# Fitting a minibinder to a head-to-tail adaptor

The binder in this study covered a largely helical face of a head-to-tail adaptor protein, where exposed aromatic and aliphatic side chains lie among charged and polar ones. It was an 81-residue minibinder that laid two helices across this surface.

Target sequence: MTETERIRAALRISHTDADEEITQTIAAAKADMEAVGIRQQPEMDPLVMFCVELFCKSAFDFGGDKDWYQKRYRMLRDNMATMQKYQEGGVSGV

Starting binder: SNLPTVKQLMPVLIDLLKEANKLAGQVFDLEKAGTDPAKLAKVKAEHKAVKKKVDKVMDQLNDAVARNAEARAKGLPPADN

Predicted starting complex, target first:
Amino acid sequence: MTETERIRAALRISHTDADEEITQTIAAAKADMEAVGIRQQPEMDPLVMFCVELFCKSAFDFGGDKDWYQKRYRMLRDNMATMQKYQEGGVSGV
Amino acid sequence: SNLPTVKQLMPVLIDLLKEANKLAGQVFDLEKAGTDPAKLAKVKAEHKAVKKKVDKVMDQLNDAVARNAEARAKGLPPADN
């Protein structure tokens, strides 16, 4: 399962018409995490994927809860940026 | 110290986020179906309660991270990370 397929399922979207937007939103989440110092991690790192999901649910206003998702994304992102694992990067981040 | 550490809080947060995601999906599915308003109300209440637990654990995580940052600034080891 790709990251886009996982996020599409989490957003309860049953078609692929939004896949380009989902892919771009995932990339935006990862760029935002990188901008605050979170180093690249192995593919499908669980905490990175939770952070990406929160970002995407905010961007798509899932369940009308965009503000809750945005605040939780920002808090998790900022806490991850201070954790040693995410400051030093993963071994597979070529 | 008996204050929770990042290592202790992270699995709790992950489990709560999984539960919040499950409940959010259930709310979506029940609203789309529109056939069981009593169950929808119950699941909405459960979802709200889990979101509050996520908020509390996130606050605890923020505090634990701040304690680690203070220890690092003083040249002391963090509790864990």

The binder's first helix ran from the target's Met83 and Leu47, past Phe50, to the loop residues Arg12 and Phe62. Its second helix crossed the target's Asp65, Trp68, Arg72, Met75, Leu76, Asn79 and Thr82.

All structures and outcomes here were computed rather than measured, with each mutation's effect inferred from a prediction of the complex. Each mutant was made from the best sequence so far, called the working design, and compared with it.

## 1. Phe28→Glu

The predicted affinity of Phe28→Glu was severely compromised. In the binder's first helix, Phe28 had rested against the target's Arg12 and Phe62, neighbors that suit an aromatic ring. Glutamate might in principle have paired with the arginine, but the mutant could not be placed reliably on the target, leaving no contacts to interpret. Phe28 stayed.

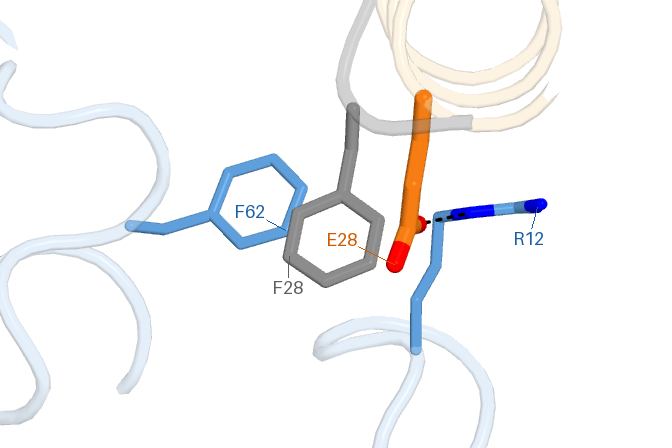
Binder Phe28→Glu near target Arg12 and Phe62, with the old side chain in gray, the new one in orange and target residues in blue. Each close-up shows one of several predicted models, with close polar atoms joined by dashes; the description keeps to bonds found in a majority of the models.

## 2. Phe28→Leu

Next to the working design, Phe28→Leu was predicted to bind far worse. Leucine kept the contact with the target's Phe62 but lost the one with Arg12. Being hydrophobic was apparently not enough: a flat ring can lie against an arginine's charged end in a way that a branched side chain cannot. The mutation was dropped.

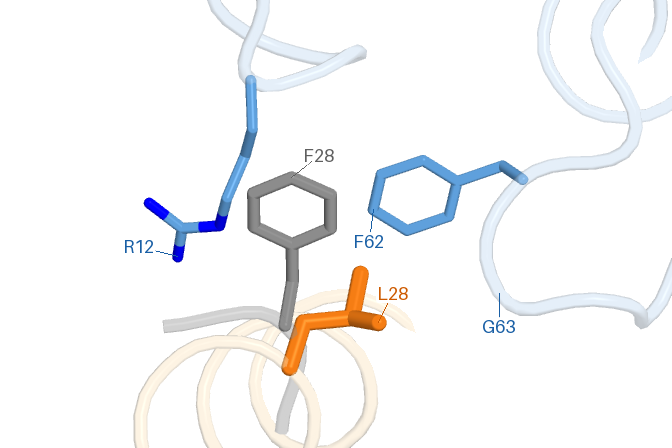
Binder Phe28→Leu with target Arg12, Phe62 and Gly63.

## 3. Asn62→Met

Against the working design, Asn62→Met likely lost on binding, and by a wide margin. Asn62, in the binder's second helix, had only grazed the target's Asn79, whereas methionine settled against Met75.

Elsewhere, binder Met10 moved from target Leu47 to Leu76, binder Met58 lost Leu76, and binder Asn21 lost its hydrogen bond to target Lys57. The longer side chain may have gained its contact by disturbing the fit of both helices. It was not kept.

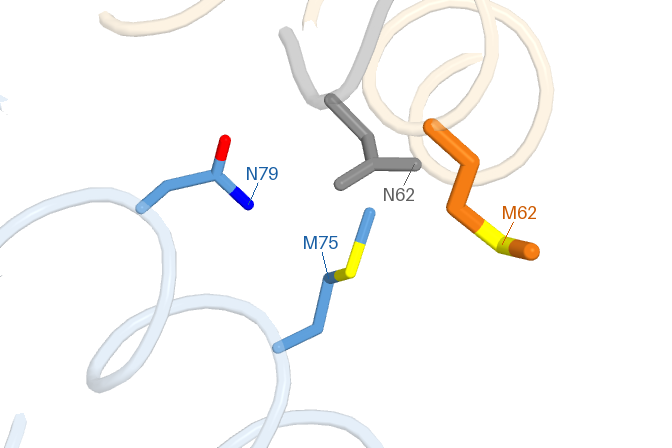
Binder Asn62→Met with target Met75 and Asn79.

## 4. Phe28→Lys

As a variant of the working design, Phe28→Lys was a much weaker binder in the prediction. As with glutamate, no trustworthy arrangement of the complex emerged. Lysine could have been repelled by the target's Arg12, but both charges and a neutral leucine had now fared badly, so the missing ring was the simpler explanation. Phe28 remained.

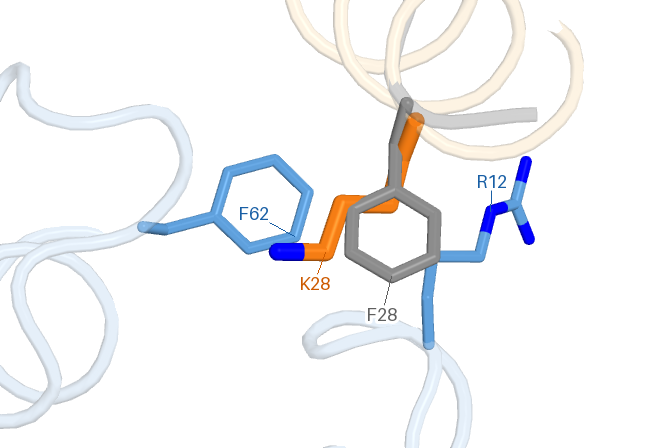
Binder Phe28→Lys with target Arg12 and Phe62.

## 5. Val65→Thr and Asn81→Glu

The variant carrying Val65→Thr and Asn81→Glu was predicted to bind the target better. Val65, in the binder's second helix, had leaned on the target's Asn79 and Thr82. Threonine, similar in shape, preserved both contacts and added a hydrogen bond to Asn79. At the binder's tail, Asn81 had brushed target Thr82, Met83 and Gln84, while glutamate found no lasting partner in this model.

The hydrogen bond was a plausible source of the gain, but neither mutation was tested alone. Both entered the working design.

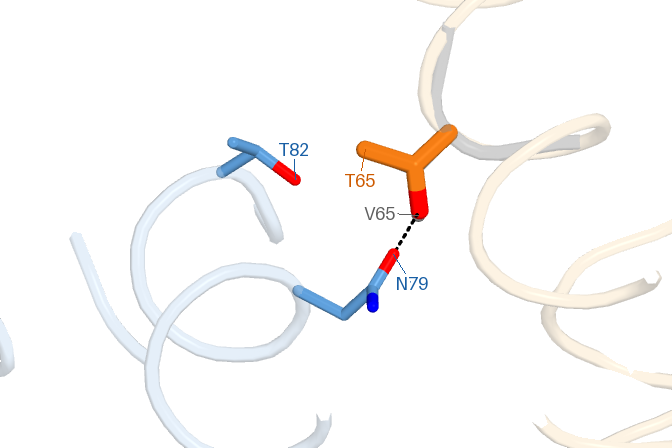
Binder Val65→Thr with target Asn79 and Thr82.

## 6. Asn62→Thr

Predicted affinity improved with Asn62→Thr. The binder's asparagine had lightly touched the target's Asn79, and threonine just as lightly touched Met75, which explained little.

The larger changes were in the binder's first helix. Met10 exchanged target Leu47 and Met83 for Leu76 and Asn79, Leu17 gained target Trp68, and Ile14 lost target Phe50. Given the earlier methionine result, a compact polar residue at position 62 may have let the helices seat more favorably. Thr62 was carried forward.

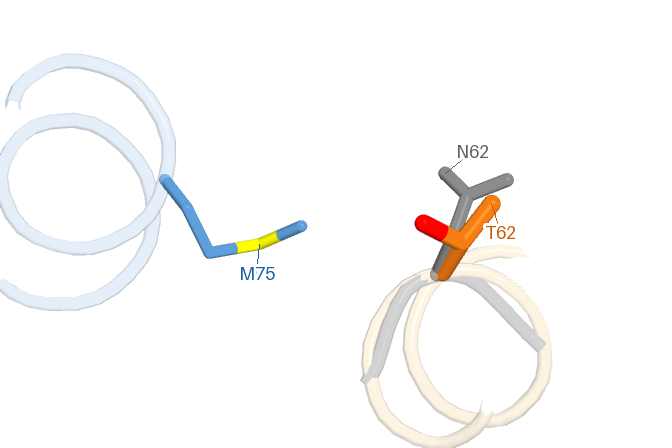
Binder Asn62→Thr with target Met75, the old binder superimposed on the new pose.

## 7. Met10→Lys

Compared with the working design, Met10→Lys was expected to bind better. Methionine had been lying against the target's Leu76 and Asn79, and lysine lay against Leu47 instead. No salt bridge appeared, but lysine's hydrocarbon stem can cover a leucine while its charged tip stays in water.

The binder shifted too. Its Val6 gained target Met83, and its Ile14 gained target Pro46 and Phe50. In exchange, binder Leu17 left target Trp68 and Arg72, and binder Val54 also left Arg72. The benefit may have come from this reseating as a whole. Lys10 joined the working design.

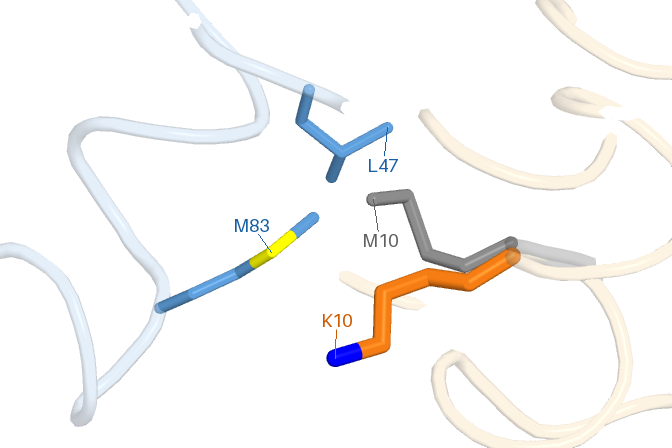
Binder Met10→Lys with target Leu47 and Met83, the old binder superimposed on the new pose.

## 8. Gly25→Ser and Lys51→Arg

Together, Gly25→Ser and Lys51→Arg likely tied with the working design on binding. In the binder's first helix, serine made fuller contact with the target's Arg12 than glycine had. In the second, arginine did what Lys51 had done, forming a salt bridge with target Asp65 and lying against Trp68. That conserved chemistry was consistent with a tie, although opposing effects could have canceled. Neither mutation was adopted.

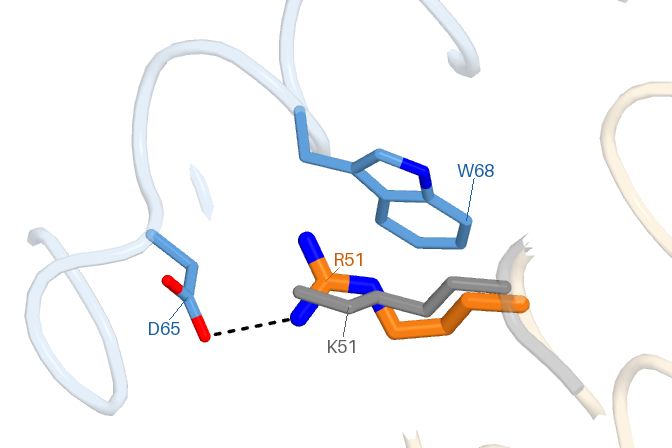
Binder Lys51→Arg with target Asp65 and Trp68.

## 9. Phe28→Tyr

Phe28→Tyr made an about equally effective binder in the prediction. Tyrosine contacted both the target's Arg12 and Phe62, just as phenylalanine had. It was the only replacement here to keep the aromatic ring and the only one tolerated, supporting the idea that the ring mattered. Its hydroxyl brought no evident advantage, so Phe28 stayed.

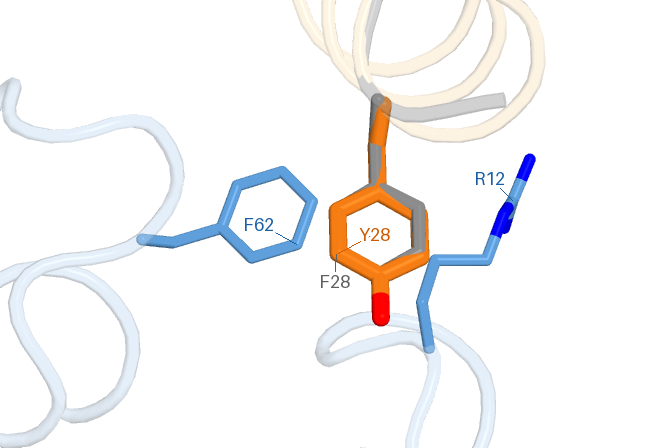
Binder Phe28→Tyr with target Arg12 and Phe62.

## 10. Val43→Ala

The Val43→Ala variant was modeled as binding about as well as the working design. This position lay in the binder's second helix, away from the interface, and neither side chain made lasting contact with the target. The working design kept valine.

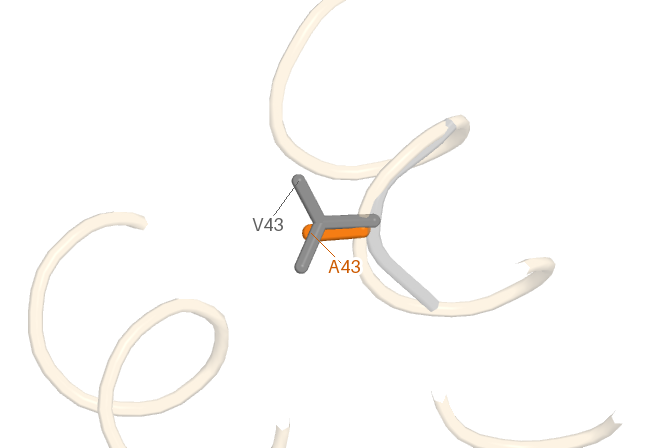
Binder Val43→Ala, with no target residue close enough to be drawn.

## 11. Leu17→Met and Ala24→Arg

With Leu17→Met and Ala24→Arg, both in the binder's first helix, predicted affinity fell sharply. Methionine retained leucine's contact with the target's Phe50 and also reached Leu54. Ala24 had only skimmed target Phe62 and Tyr69, whereas arginine pressed against Phe62.

Meanwhile, binder Phe28 lost its own contact with Phe62, and binder Ile14 lost target Pro46. The bulky arginine may have displaced the ring, but the two mutations' effects could not be separated. Both were discarded.

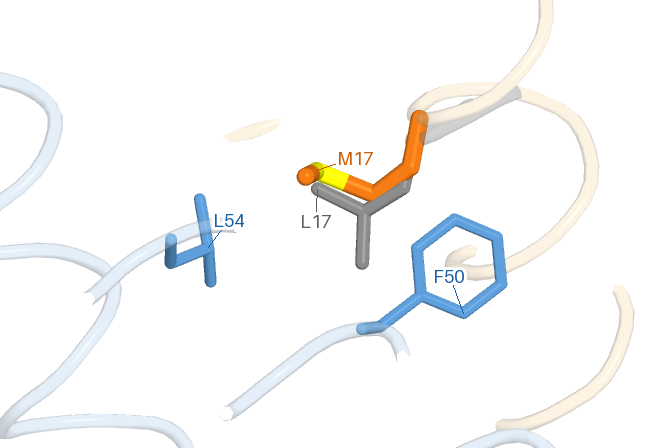
Binder Leu17→Met with target Phe50 and Leu54.

## 12. Lys10→Arg

Next to the working design, Lys10→Arg was predicted to bind worse. Arginine left the target's Leu47, hydrogen-bonded to Asn79 and Thr82, and lay against Asn79 and Met83. Binder Ile14, Leu17 and Ala20 gained target Leu76, Arg72 and Trp68, respectively.

However, binder Val6 lost target Met83, and Ile14 lost target Pro46 and Phe50, the very contacts that had arrived with lysine. Positive charge alone evidently did not account for lysine's advantage, and the seating of the helix seemed to count for more than the added hydrogen bonds. Lys10 stayed.

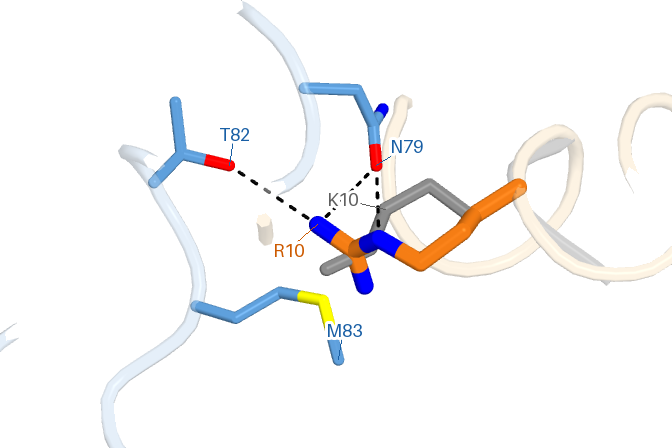
Binder Lys10→Arg with target Asn79, Thr82 and Met83, the old binder superimposed on the new pose.

## 13. Lys51→Glu

Against the working design, Lys51→Glu likely lost on binding. Glutamate still lay against the target's Trp68, but the salt bridge with Asp65 gave way to two negative charges close together. Binder Ile14 also lost target Pro46. Turning attraction into repulsion was the probable cause, and Lys51 was retained.

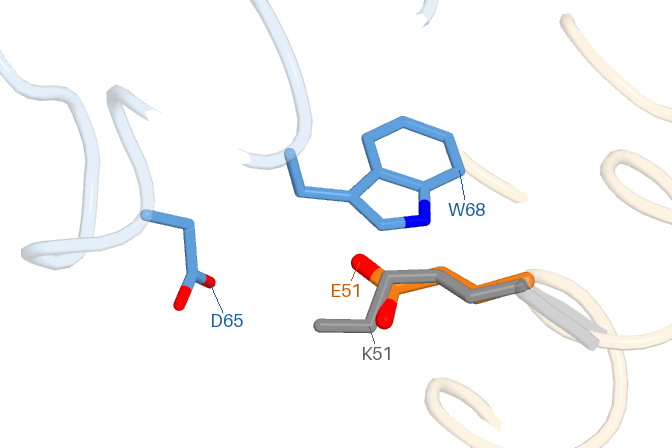
Binder Lys51→Glu with target Asp65 and Trp68.

## 14. Lys18→Thr

As a variant of the working design, Lys18→Thr was an about equally good binder by computation. Lysine, in the binder's first helix, had rested on the target's Phe50, which the shorter threonine hardly reached. That contact seemed dispensable, perhaps because binder Ile14 and Leu17 already covered the ring. The mutation was not carried forward.

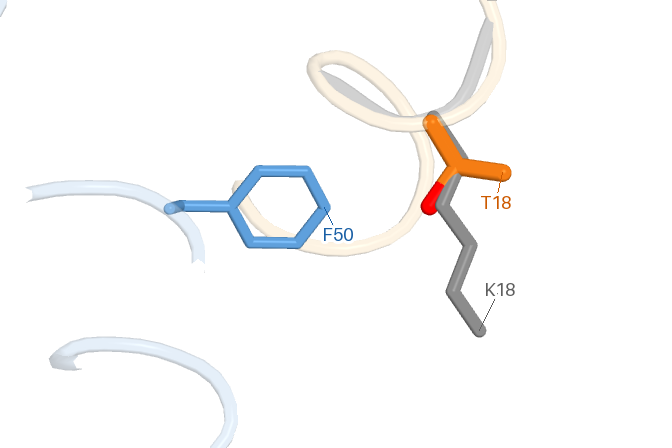
Binder Lys18→Thr with target Phe50.

## 15. Ile14→Arg

The Ile14→Arg variant was predicted to bind about as well as the working design. Isoleucine had touched the target's Pro46, Leu47 and Phe50. Arginine kept the latter two, while binder Lys18 slipped off Phe50. Arginine's long stem could presumably stand in for a hydrophobic side chain here, but with no gain, Ile14 stayed.

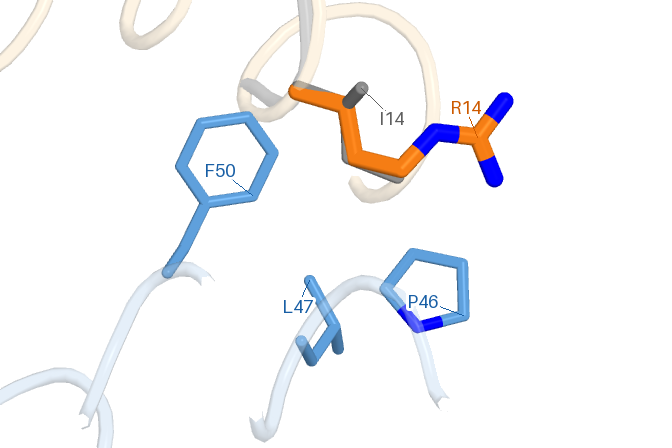
Binder Ile14→Arg with target Pro46, Leu47 and Phe50.

## 16. Lys10→Glu and Lys51→Met

Predicted affinity was badly compromised by Lys10→Glu with Lys51→Met. Glutamate kept the contact with the target's Leu47 and added a salt bridge to Lys85. Methionine lay against target Trp68 and Arg72 but could not replace the salt bridge to Asp65.

Binder Leu13 gained target Leu47, while the backbone of binder Thr62 and binder Thr65 gained hydrogen bonds to target Asn79 and Thr82, respectively. Against that, binder Ile14 lost target Phe50, and binder Val54 and Asp55 both lost their hold on Trp68. Weakening the region around Asp65 and Trp68 may have outweighed the gains, though neither mutation could be blamed alone. Neither was kept.

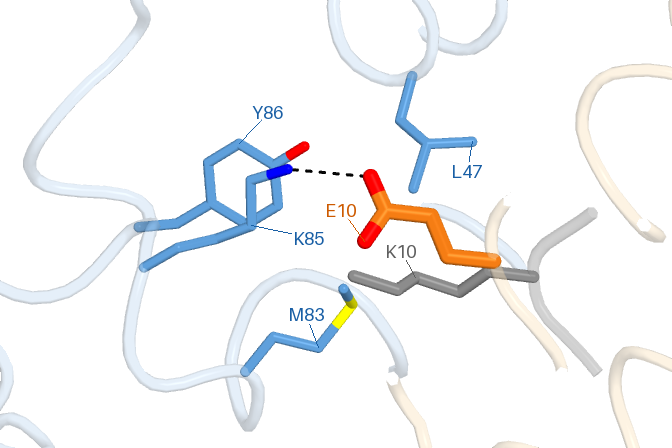
Binder Lys10→Glu with target Leu47, Met83, Lys85 and Tyr86.

## What this target wants from a binder

The best design overall carried Met10→Lys, Asn62→Thr, Val65→Thr and Asn81→Glu. It was predicted to bind far better than the starting design, with a confidently modeled interface.

Final binder: SNLPTVKQLKPVLIDLLKEANKLAGQVFDLEKAGTDPAKLAKVKAEHKAVKKKVDKVMDQLTDATARNAEARAKGLPPADE

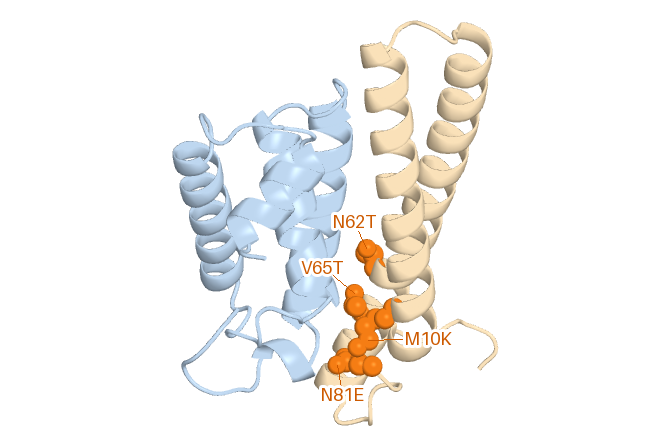
The final complex, with the target in pale blue, the binder in pale orange and the side chains that differ from the start as orange spheres.

Along the binder's first helix, the predictions favored an aromatic ring at position 28, phenylalanine or tyrosine, against the target's Arg12 and Phe62. They preferred lysine at position 10, beside target Leu47, to methionine or arginine. Binder Val6, Ile14 and Leu17 covered the target's Met83, Pro46, Leu47 and Phe50, although positions 14 and 18 tolerated change. Binder Asn21 hydrogen-bonded to target Glu53 and Lys57, and binder Asp29 paired with target Arg12, but neither was varied.

Along the second helix, the predictions favored a positive residue at position 51, facing the target's Asp65. Binder Val54, Asp55, Met58 and Leu61, also never varied, covered the stretch from target Trp68 to Met83. Small polar side chains suited positions 62 and 65, where both threonines hydrogen-bonded to target Asn79 in the final model. In that model, binder Glu81 also reached target Met83 and the backbone of Gln84, though its contribution was never separated from that of Thr65.

The predictions argued against removing the ring at binder position 28, placing a negative charge at 51 or putting a long methionine at 62. Enlarging positions 17 and 24 together also fared badly. Several mutants gained contacts and were still predicted to bind worse, so a new interaction is best judged alongside whatever it displaces.